Biochemist: What is the target, and where does the binder sit?

Structural biologist: It is a TNase-like domain-containing protein from Betaproteobacteria. The site spans a hydrophobic helical stretch near its N-terminus, several strands, and a loop rich in aromatic residues and arginines.

Biochemist: The target sequence is: MNTRQLLAGLGQGAGVLALVFGGVAGAQAEVFMAIATAVPDGDTLWVQPDSGAPRRKLRLLGIDAPEICQTGGAAARQALRRLVGRNRLRIVVNFNDDYARGLARIEVNGQDVAAAMVRSGNAWSYAWRGRSGPYAEQEAAARRAQAGLFAQPQPERPRDFRQHHGSCYRQDADGSFRIK

The starting design, a 67-residue helical minibinder, is: MEENEQKLEQLTKDFLEDYKKILEEGKKKGKSEEEVEKELMENMDHFFNLFAFYMLALQEDEKKALQ

Predicted structure:
């Protein structure tokens, strides 16, 4: 069964599922250079493209950083800020998510930013269904070194934190978001 | 690359299994449509992050192979 047959089999009223699977077939990766202009947390950033195009909000693929109000969240944010700095970033984007974020791989001086975040103990490899995800080797190294988050024996994962505590943000009357 | 295709295939199987479980458990426990939809959306968010990662990796491998 291929991906499109899967979507058809899951039900015709599941528009979000159909858009996700139906939208990936013809996409070509977009590659561009940019600088970071804001880093709200350890797996999200805003960038200003070298082309002069409008700023874009990006989500680092393959990792899950602590929520900004979670233990380790401020440290992860600062780690990402230091990694990107004022450097020119090479950004590769295939899709935007439902939150208008570019789902991105980002490099600084040829180095994968997401990999560095995991190896320093500032994010987990994005694990699902007992599978360790794409940065499992970096996570293992960080755990052996007891780096960052992994200095704790059982640090709470962001998924569990969100289930227990909800969002770190609240929306003000003017539509803007503020950390609770 | 064949590894990235295998990752995508396994990821899709995992997603389908969870999708079925969420529907079946929702019926058995009498969950509301809102509760079930929330669980389905969370399952999709997890799936999509990894799917996008391996799709991007596969597209990069294909570009290299054509050089």
């Amino acid at each position: 069964m291929n991906t499109r047959q899967l979507l058809a089999g899951l039900g015709q009223g599941a528009g979000v599922l159909a858009l996700v699977f139906g939208g990936v077939a013809g996409a070509q990766a977009e590659v561009f250079m940019a600088i970071a202009t804001a880093v709200p947390d350890g797996d999200t950033l805003w960038v200003q493209p070298d082309s002069g195009a409008p700023r874009r909000k990006l989500r680092l693929l393959g990792i899950d950083a602590p929520e900004i109000c979670q233990t380790g969240g401020a440290a992860a944010r600062q780690a990402l800020r230091r990694l990107v700095g004022r450097n020119r970033l090479r950004i590769v984007v295939n899709f935007n998510d439902d939150y208008a974020r570019g789902l991105a791989r980002i490099e600084v001086n040829g180095q994968d930013v997401a990999a560095a975040m995991v190896r320093s103990g500032n994010a987990w490899s994005y694990a699902w269904r007992g599978r360790s995800g794409p940065y499992a080797e970096q996570e293992a190294a960080a755990r052996r070194a007891q780096a960052g988050l992994f200095a704790q024996p059982q640090p709470e994962r962001p998924r569990d934190f969100r289930q227990h505590h909800g969002s770190c943000y609240r929306q003000d009357a003017d539509g803007s978001f503020r950390i609770k | 690359m064949e590894e990235n295709e295998q990752k995508l295939e396994q990821l899709t199987k995992d997603f389908l299994e969870d999708y079925k479980k969420i529907l079946e458990e929702g019926k058995k426990k009498g969950k509301s449509e809102e509760e079930v939809e929330k669980e389905l959306m969370e399952n999709m968010d997890h799936f999509f992050n990894l799917f996008a990662f391996y799709m991007l990796a596969l597209q990069e491998d294909e570009k290299k192979a054509l050089q």

How is each candidate judged?

Structural biologist: Against the reference, meaning the best design so far. All structures and effects on binding are computed, and none has been tested experimentally.

Biochemist: Binder Phe53, on the second helix, rests against target Leu61, Pro134 and Tyr135. Where does Phe53→Lys stand relative to the reference?

Structural biologist: Far behind in predicted binding, so Phe53 stays. The candidate cannot be placed reliably on the target. Losing the ring and putting a charge against this largely nonpolar patch are both plausible costs.

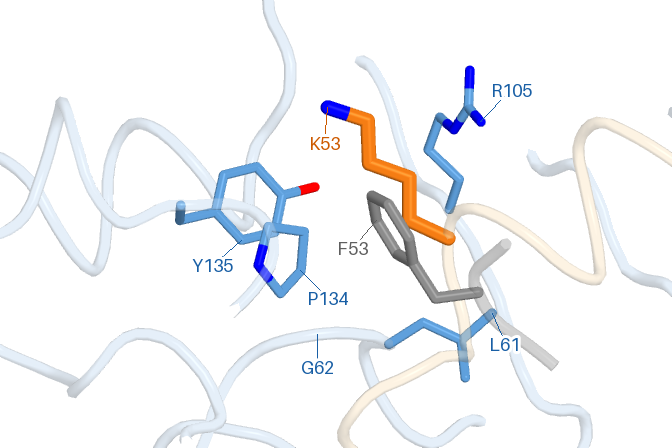
Phe53→Lys, overlaid on the reference's pose, with the old side chain gray, the new one orange, and target Leu61, Gly62, Arg105, Pro134 and Tyr135 blue. Here and below, any dashes link polar atoms that lie close in one sampled model; a bond that most other predictions lack is treated as absent in the text.

Biochemist: Binder Asn43, on the same helix, only grazes target Trp128. Does Asn43→Met improve affinity?

Structural biologist: No, predicted affinity is about steady, and the reference stands. Methionine does lie against Trp128, but binder Leu50 loses its contact with that ring, so the changes may offset each other.

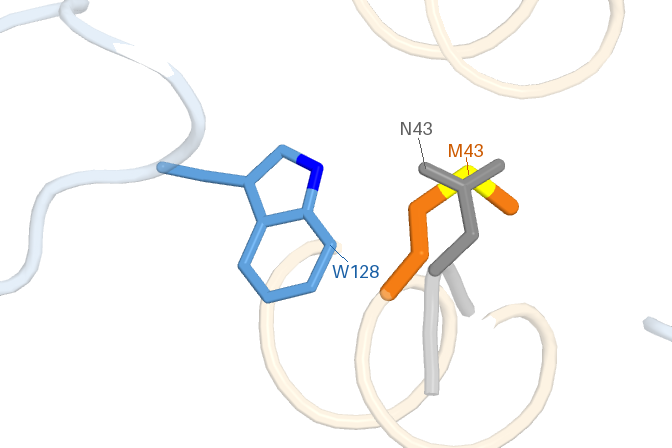
Asn43→Met beside target Trp128.

Biochemist: On the first helix, binder Tyr19 touches target Leu10. True or false: Tyr19→Gln would favor binding.

Structural biologist: False; modeled binding is essentially unaffected, and Tyr19 remains. Glutamine hardly reaches Leu10, which suggests that this hydrophobic contact contributes little.

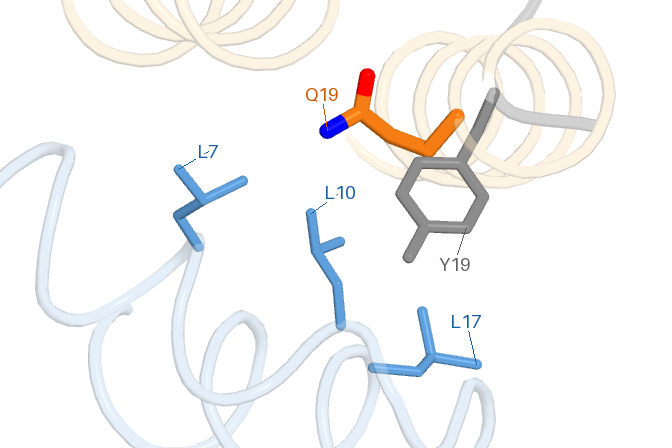
Tyr19→Gln with target Leu7, Leu10 and Leu17.

Biochemist: Back on the second helix, binder His46 lies against target Tyr126, Trp128 and Arg159, hydrogen bonding to the tyrosine and arginine. His46→Phe: keep or toss?

Structural biologist: Either, since predicted binding hardly moves; the reference retains histidine. Phenylalanine touches the same residues without the hydrogen bonds, so those bonds appear dispensable.

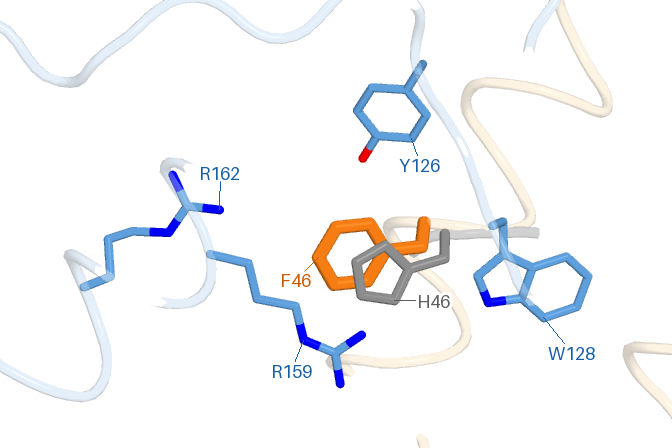
His46→Phe among target Tyr126, Trp128, Arg159 and Arg162.

Biochemist: Further along that helix, binder Tyr54 leans on target Pro134. True or false: Tyr54→Ala would cost some binding.

Structural biologist: True, the predicted loss is large, and the replacement is dropped. No dependable bound arrangement emerges. Aromatic rings often stack well against proline, and alanine is probably too short to substitute.

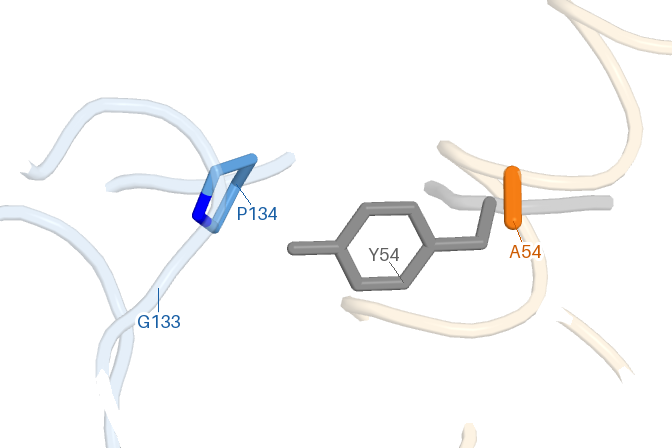
Tyr54→Ala near target Gly133 and Pro134.

Biochemist: Where does Tyr54→Ile stand, with a branched side chain replacing that ring on Pro134?

Structural biologist: Far behind the reference in the predictions, so tyrosine stays. Isoleucine finds no consistent target contact, and binder Phe53 loses touch with target Leu61. Hydrophobicity alone seems insufficient; the ring's reach or flat shape may matter.

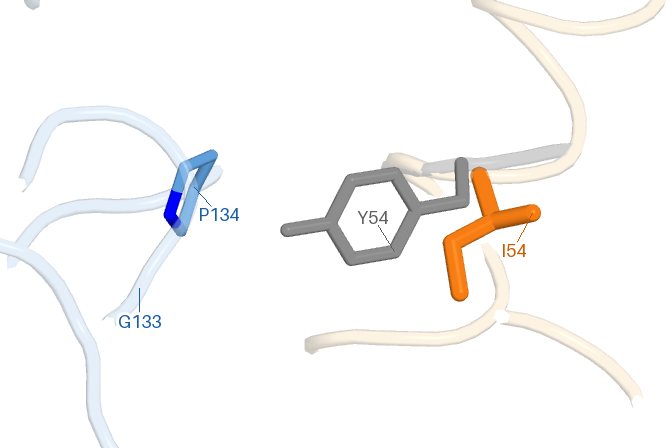
Tyr54→Ile beside target Gly133 and Pro134.

Biochemist: Does His46→Asn improve affinity, with a small amide replacing the ring against target Tyr126, Trp128 and Arg159?

Structural biologist: No, computed affinity holds about steady, and histidine remains. Asparagine hydrogen bonds to Tyr126 and touches Trp128 but loses Arg159. Together with the phenylalanine candidate, this suggests that quite different side chains can serve beside these target aromatics.

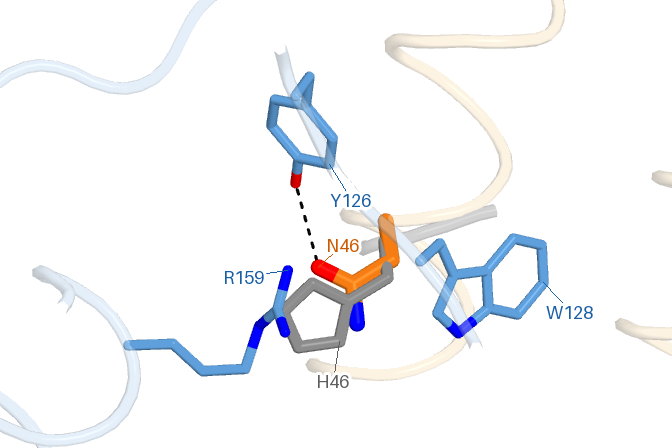
His46→Asn with target Tyr126, Trp128 and Arg159.

Biochemist: One turn along, binder Leu50 nestles among target Tyr126, Trp128 and Pro134. True or false: Leu50→Trp would favor binding.

Structural biologist: False; it is predicted to disfavor binding strongly, so leucine stays. The candidate's position on the target becomes uncertain. The indole is probably too bulky for a space that accommodates leucine.

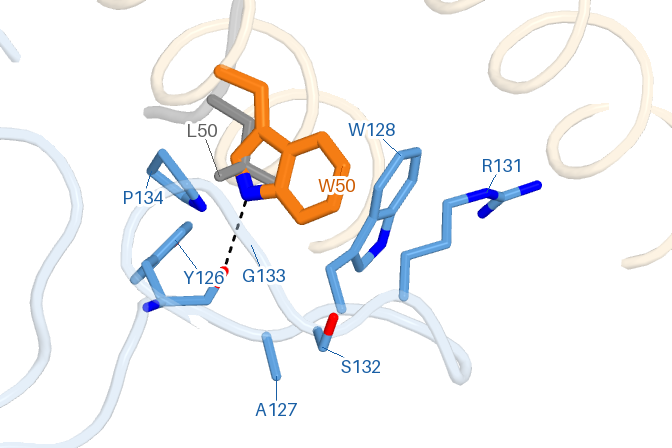
Leu50→Trp at the target loop bearing Tyr126, Trp128, Arg131 and Pro134.

Biochemist: Binder Ala52, also on the second helix, contacts target Leu61, Phe95 and Leu103. Ala52→Met: keep or toss?

Structural biologist: Toss; predicted binding worsens. Methionine retains Leu61 and Phe95 and reaches target Asn94, but loses Leu103, while binder Leu50 comes off target Trp128. A longer side chain may keep the helix from seating closely.

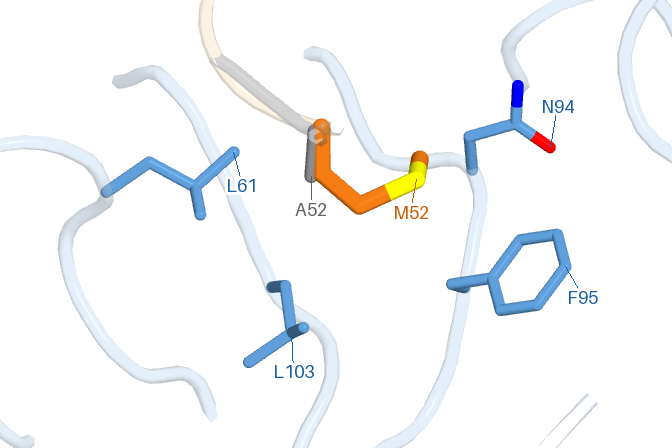
Ala52→Met facing target Leu61, Asn94, Phe95 and Leu103.

Biochemist: Return to binder Phe53, against target Leu61, Pro134 and Tyr135. True or false: Phe53→Met would cost some binding.

Structural biologist: True, a large loss is expected, and phenylalanine stays. As with lysine, there is no trustworthy placement. Methionine is uncharged, so charge cannot explain both results; the patch seems to need a broad, rigid ring.

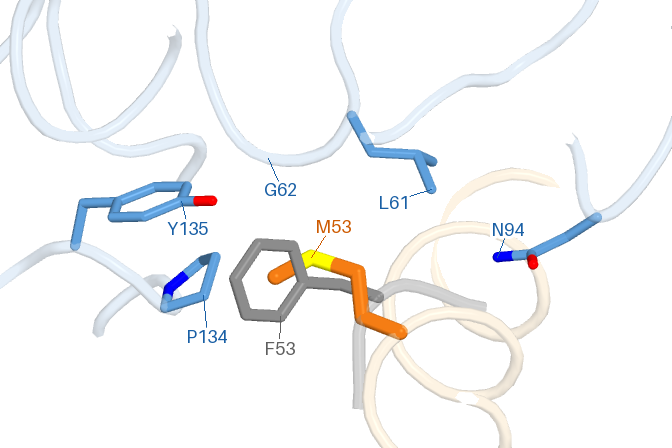
Phe53→Met with target Leu61, Gly62, Asn94, Pro134 and Tyr135.

Biochemist: A turn further on, binder Leu56 meets Val92 and Asn94 on a target strand. Where does Leu56→Ile stand?

Structural biologist: Ahead in predicted binding, and it becomes the reference. Isoleucine keeps those contacts and adds target Arg105, while binder Gln59 gains a hydrogen bond to the backbone of target Ala29. Branching nearer the backbone may fit this strand surface better.

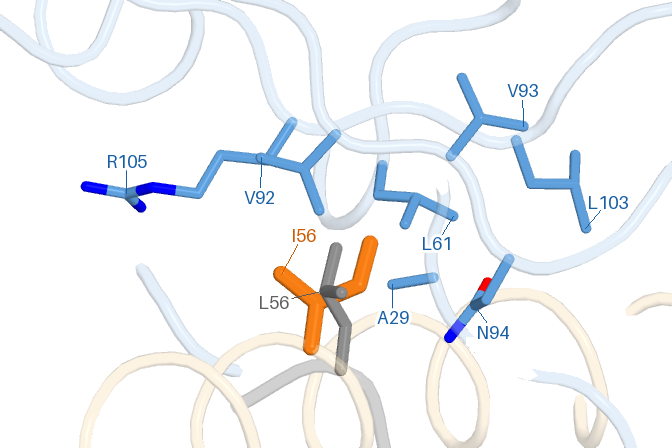
Leu56→Ile with target Ala29, Val92, Asn94 and Arg105.

Biochemist: In this reference, Met44 on the binder's second helix touches target Thr3, Leu6 and Leu7. Does Met44→Ile improve affinity?

Structural biologist: No, modeled affinity is much the same, so methionine remains. Isoleucine keeps those neighbors and adds target Leu10. Either nonpolar side chain seems adequate for this mostly greasy helical face.

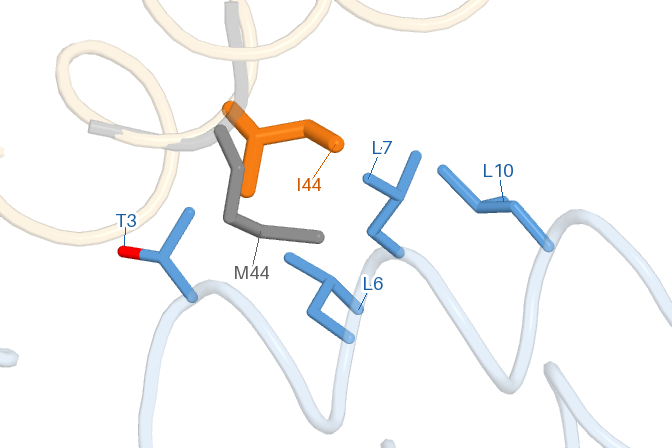
Met44→Ile against target Thr3, Leu6, Leu7 and Leu10.

Biochemist: Binder Tyr54 now only brushes target Gly133 and Pro134. True or false: with Ile56 in place, Tyr54→Ile would favor binding.

Structural biologist: False; predicted binding again falls sharply, and tyrosine stays. Isoleucine has no stable target partner, and binder Asn49 loses its hydrogen bond to the backbone of target Gly62. The tyrosine may help position the helix, but its light contacts do not explain so large an effect.

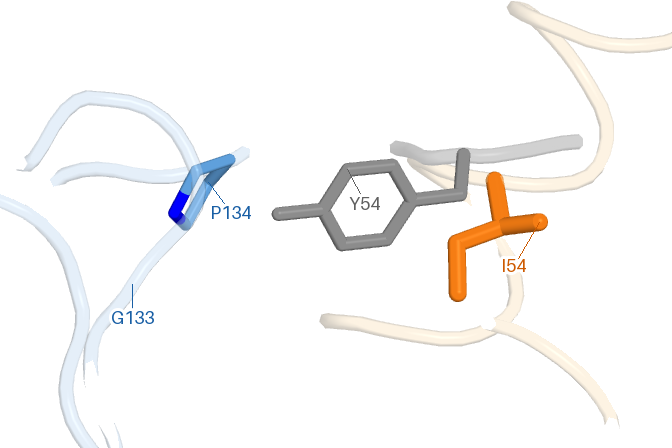
Tyr54→Ile in the Ile56 design, near target Gly133 and Pro134.

Biochemist: Besides that bond to Gly62, binder Asn49 touches target Tyr126 from the second helix. Asn49→Trp: keep or toss?

Structural biologist: Either; expected binding is about unchanged, and the reference keeps asparagine. Tryptophan gives up the hydrogen bond but spreads across target Arg59, Leu61, Asp97, Leu103 and Tyr126. The extra packing may simply compensate for the lost bond.

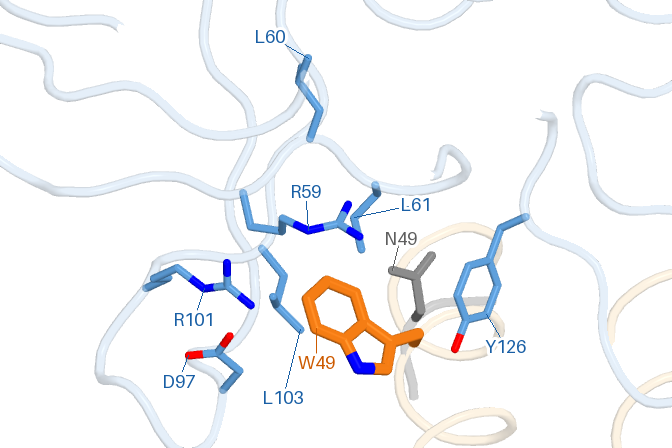
Asn49→Trp among target Arg59, Leu61, Asp97, Leu103 and Tyr126.

Biochemist: Next door, binder Phe48 contacts target Leu6, Phe95 and Leu103. True or false: Phe48→Leu would cost some binding.

Structural biologist: False; it is predicted to gain binding, and joins Ile56 in the new reference. Leucine touches target Thr3 and Leu6, leaving Phe95 and Leu103. The contacts alone do not explain the gain, though the ring may crowd this junction of helix and strands.

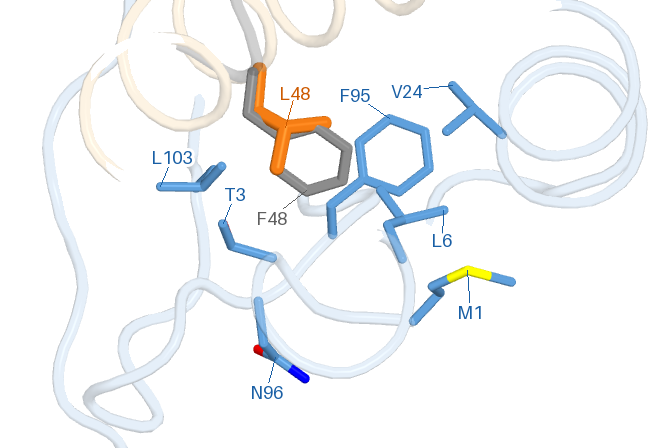
Phe48→Leu with target Thr3, Leu6, Val24, Phe95 and Leu103.

Biochemist: With binder Leu48 now against target Thr3 and Leu6, where does Leu48→Asn stand?

Structural biologist: About level with the reference in the predictions, so leucine is retained. Asparagine only skims target Val20 and Leu103, and the binder shifts. Its Asp18 and Glu25 gain salt bridges to target Arg131 and Arg129, respectively, while its Leu11 leaves target Trp128. The shift complicates interpretation, but being rid of the ring may matter more than leucine's own contacts.

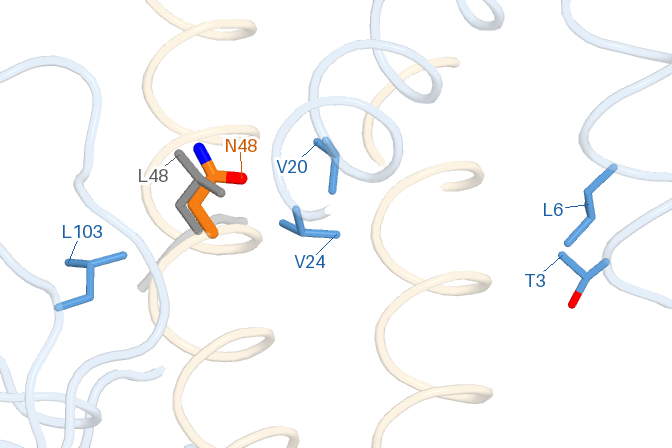
Leu48→Asn with target Thr3, Leu6, Val20, Val24 and Leu103.

Biochemist: Which design ranks best overall?

Structural biologist: The one carrying Leu56→Ile and Phe48→Leu. Its predicted binding is far better than the starting design's, and its interface is modeled with confidence.

Its sequence is: MEENEQKLEQLTKDFLEDYKKILEEGKKKGKSEEEVEKELMENMDHFLNLFAFYMIALQEDEKKALQ

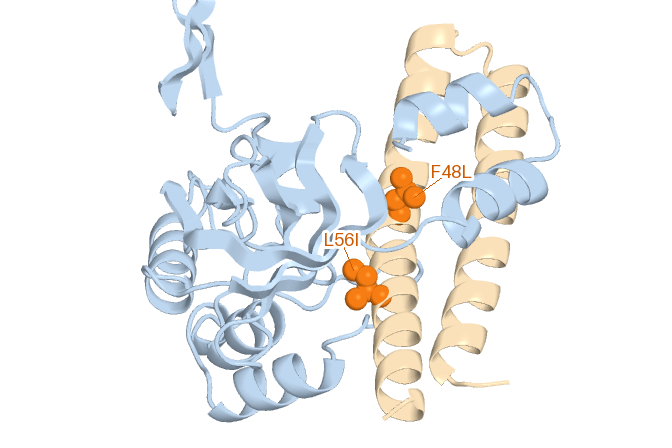
The whole final complex, with the target pale blue, the binder pale orange, and the Leu48 and Ile56 side chains as orange spheres.

Biochemist: So what does this target want from a binder?

Structural biologist: The predictions favor a closely fitted hydrophobic face on the second helix. Binder Phe53 and Tyr54 supply aromatic rings around target Pro134, Leu50 fits beside target Tyr126 and Trp128, and small Ala52 sits against target Leu61, Phe95 and Leu103. Isoleucine is preferred to leucine at binder position 56, and something smaller than phenylalanine at 48. On the first helix, Asp14, Glu17 and Asp18 form modeled salt bridges with target Arg129, though no replacement probes their worth.

Binder positions 19, 43, 44, 46 and 49 tolerate the replacements tried, but added contacts there bring no clear predicted gain. The predictions favor leaving the central fit intact: avoid trading the rings at 53 and 54 for nonaromatic side chains, even hydrophobic ones, and avoid adding bulk at 50 or 52.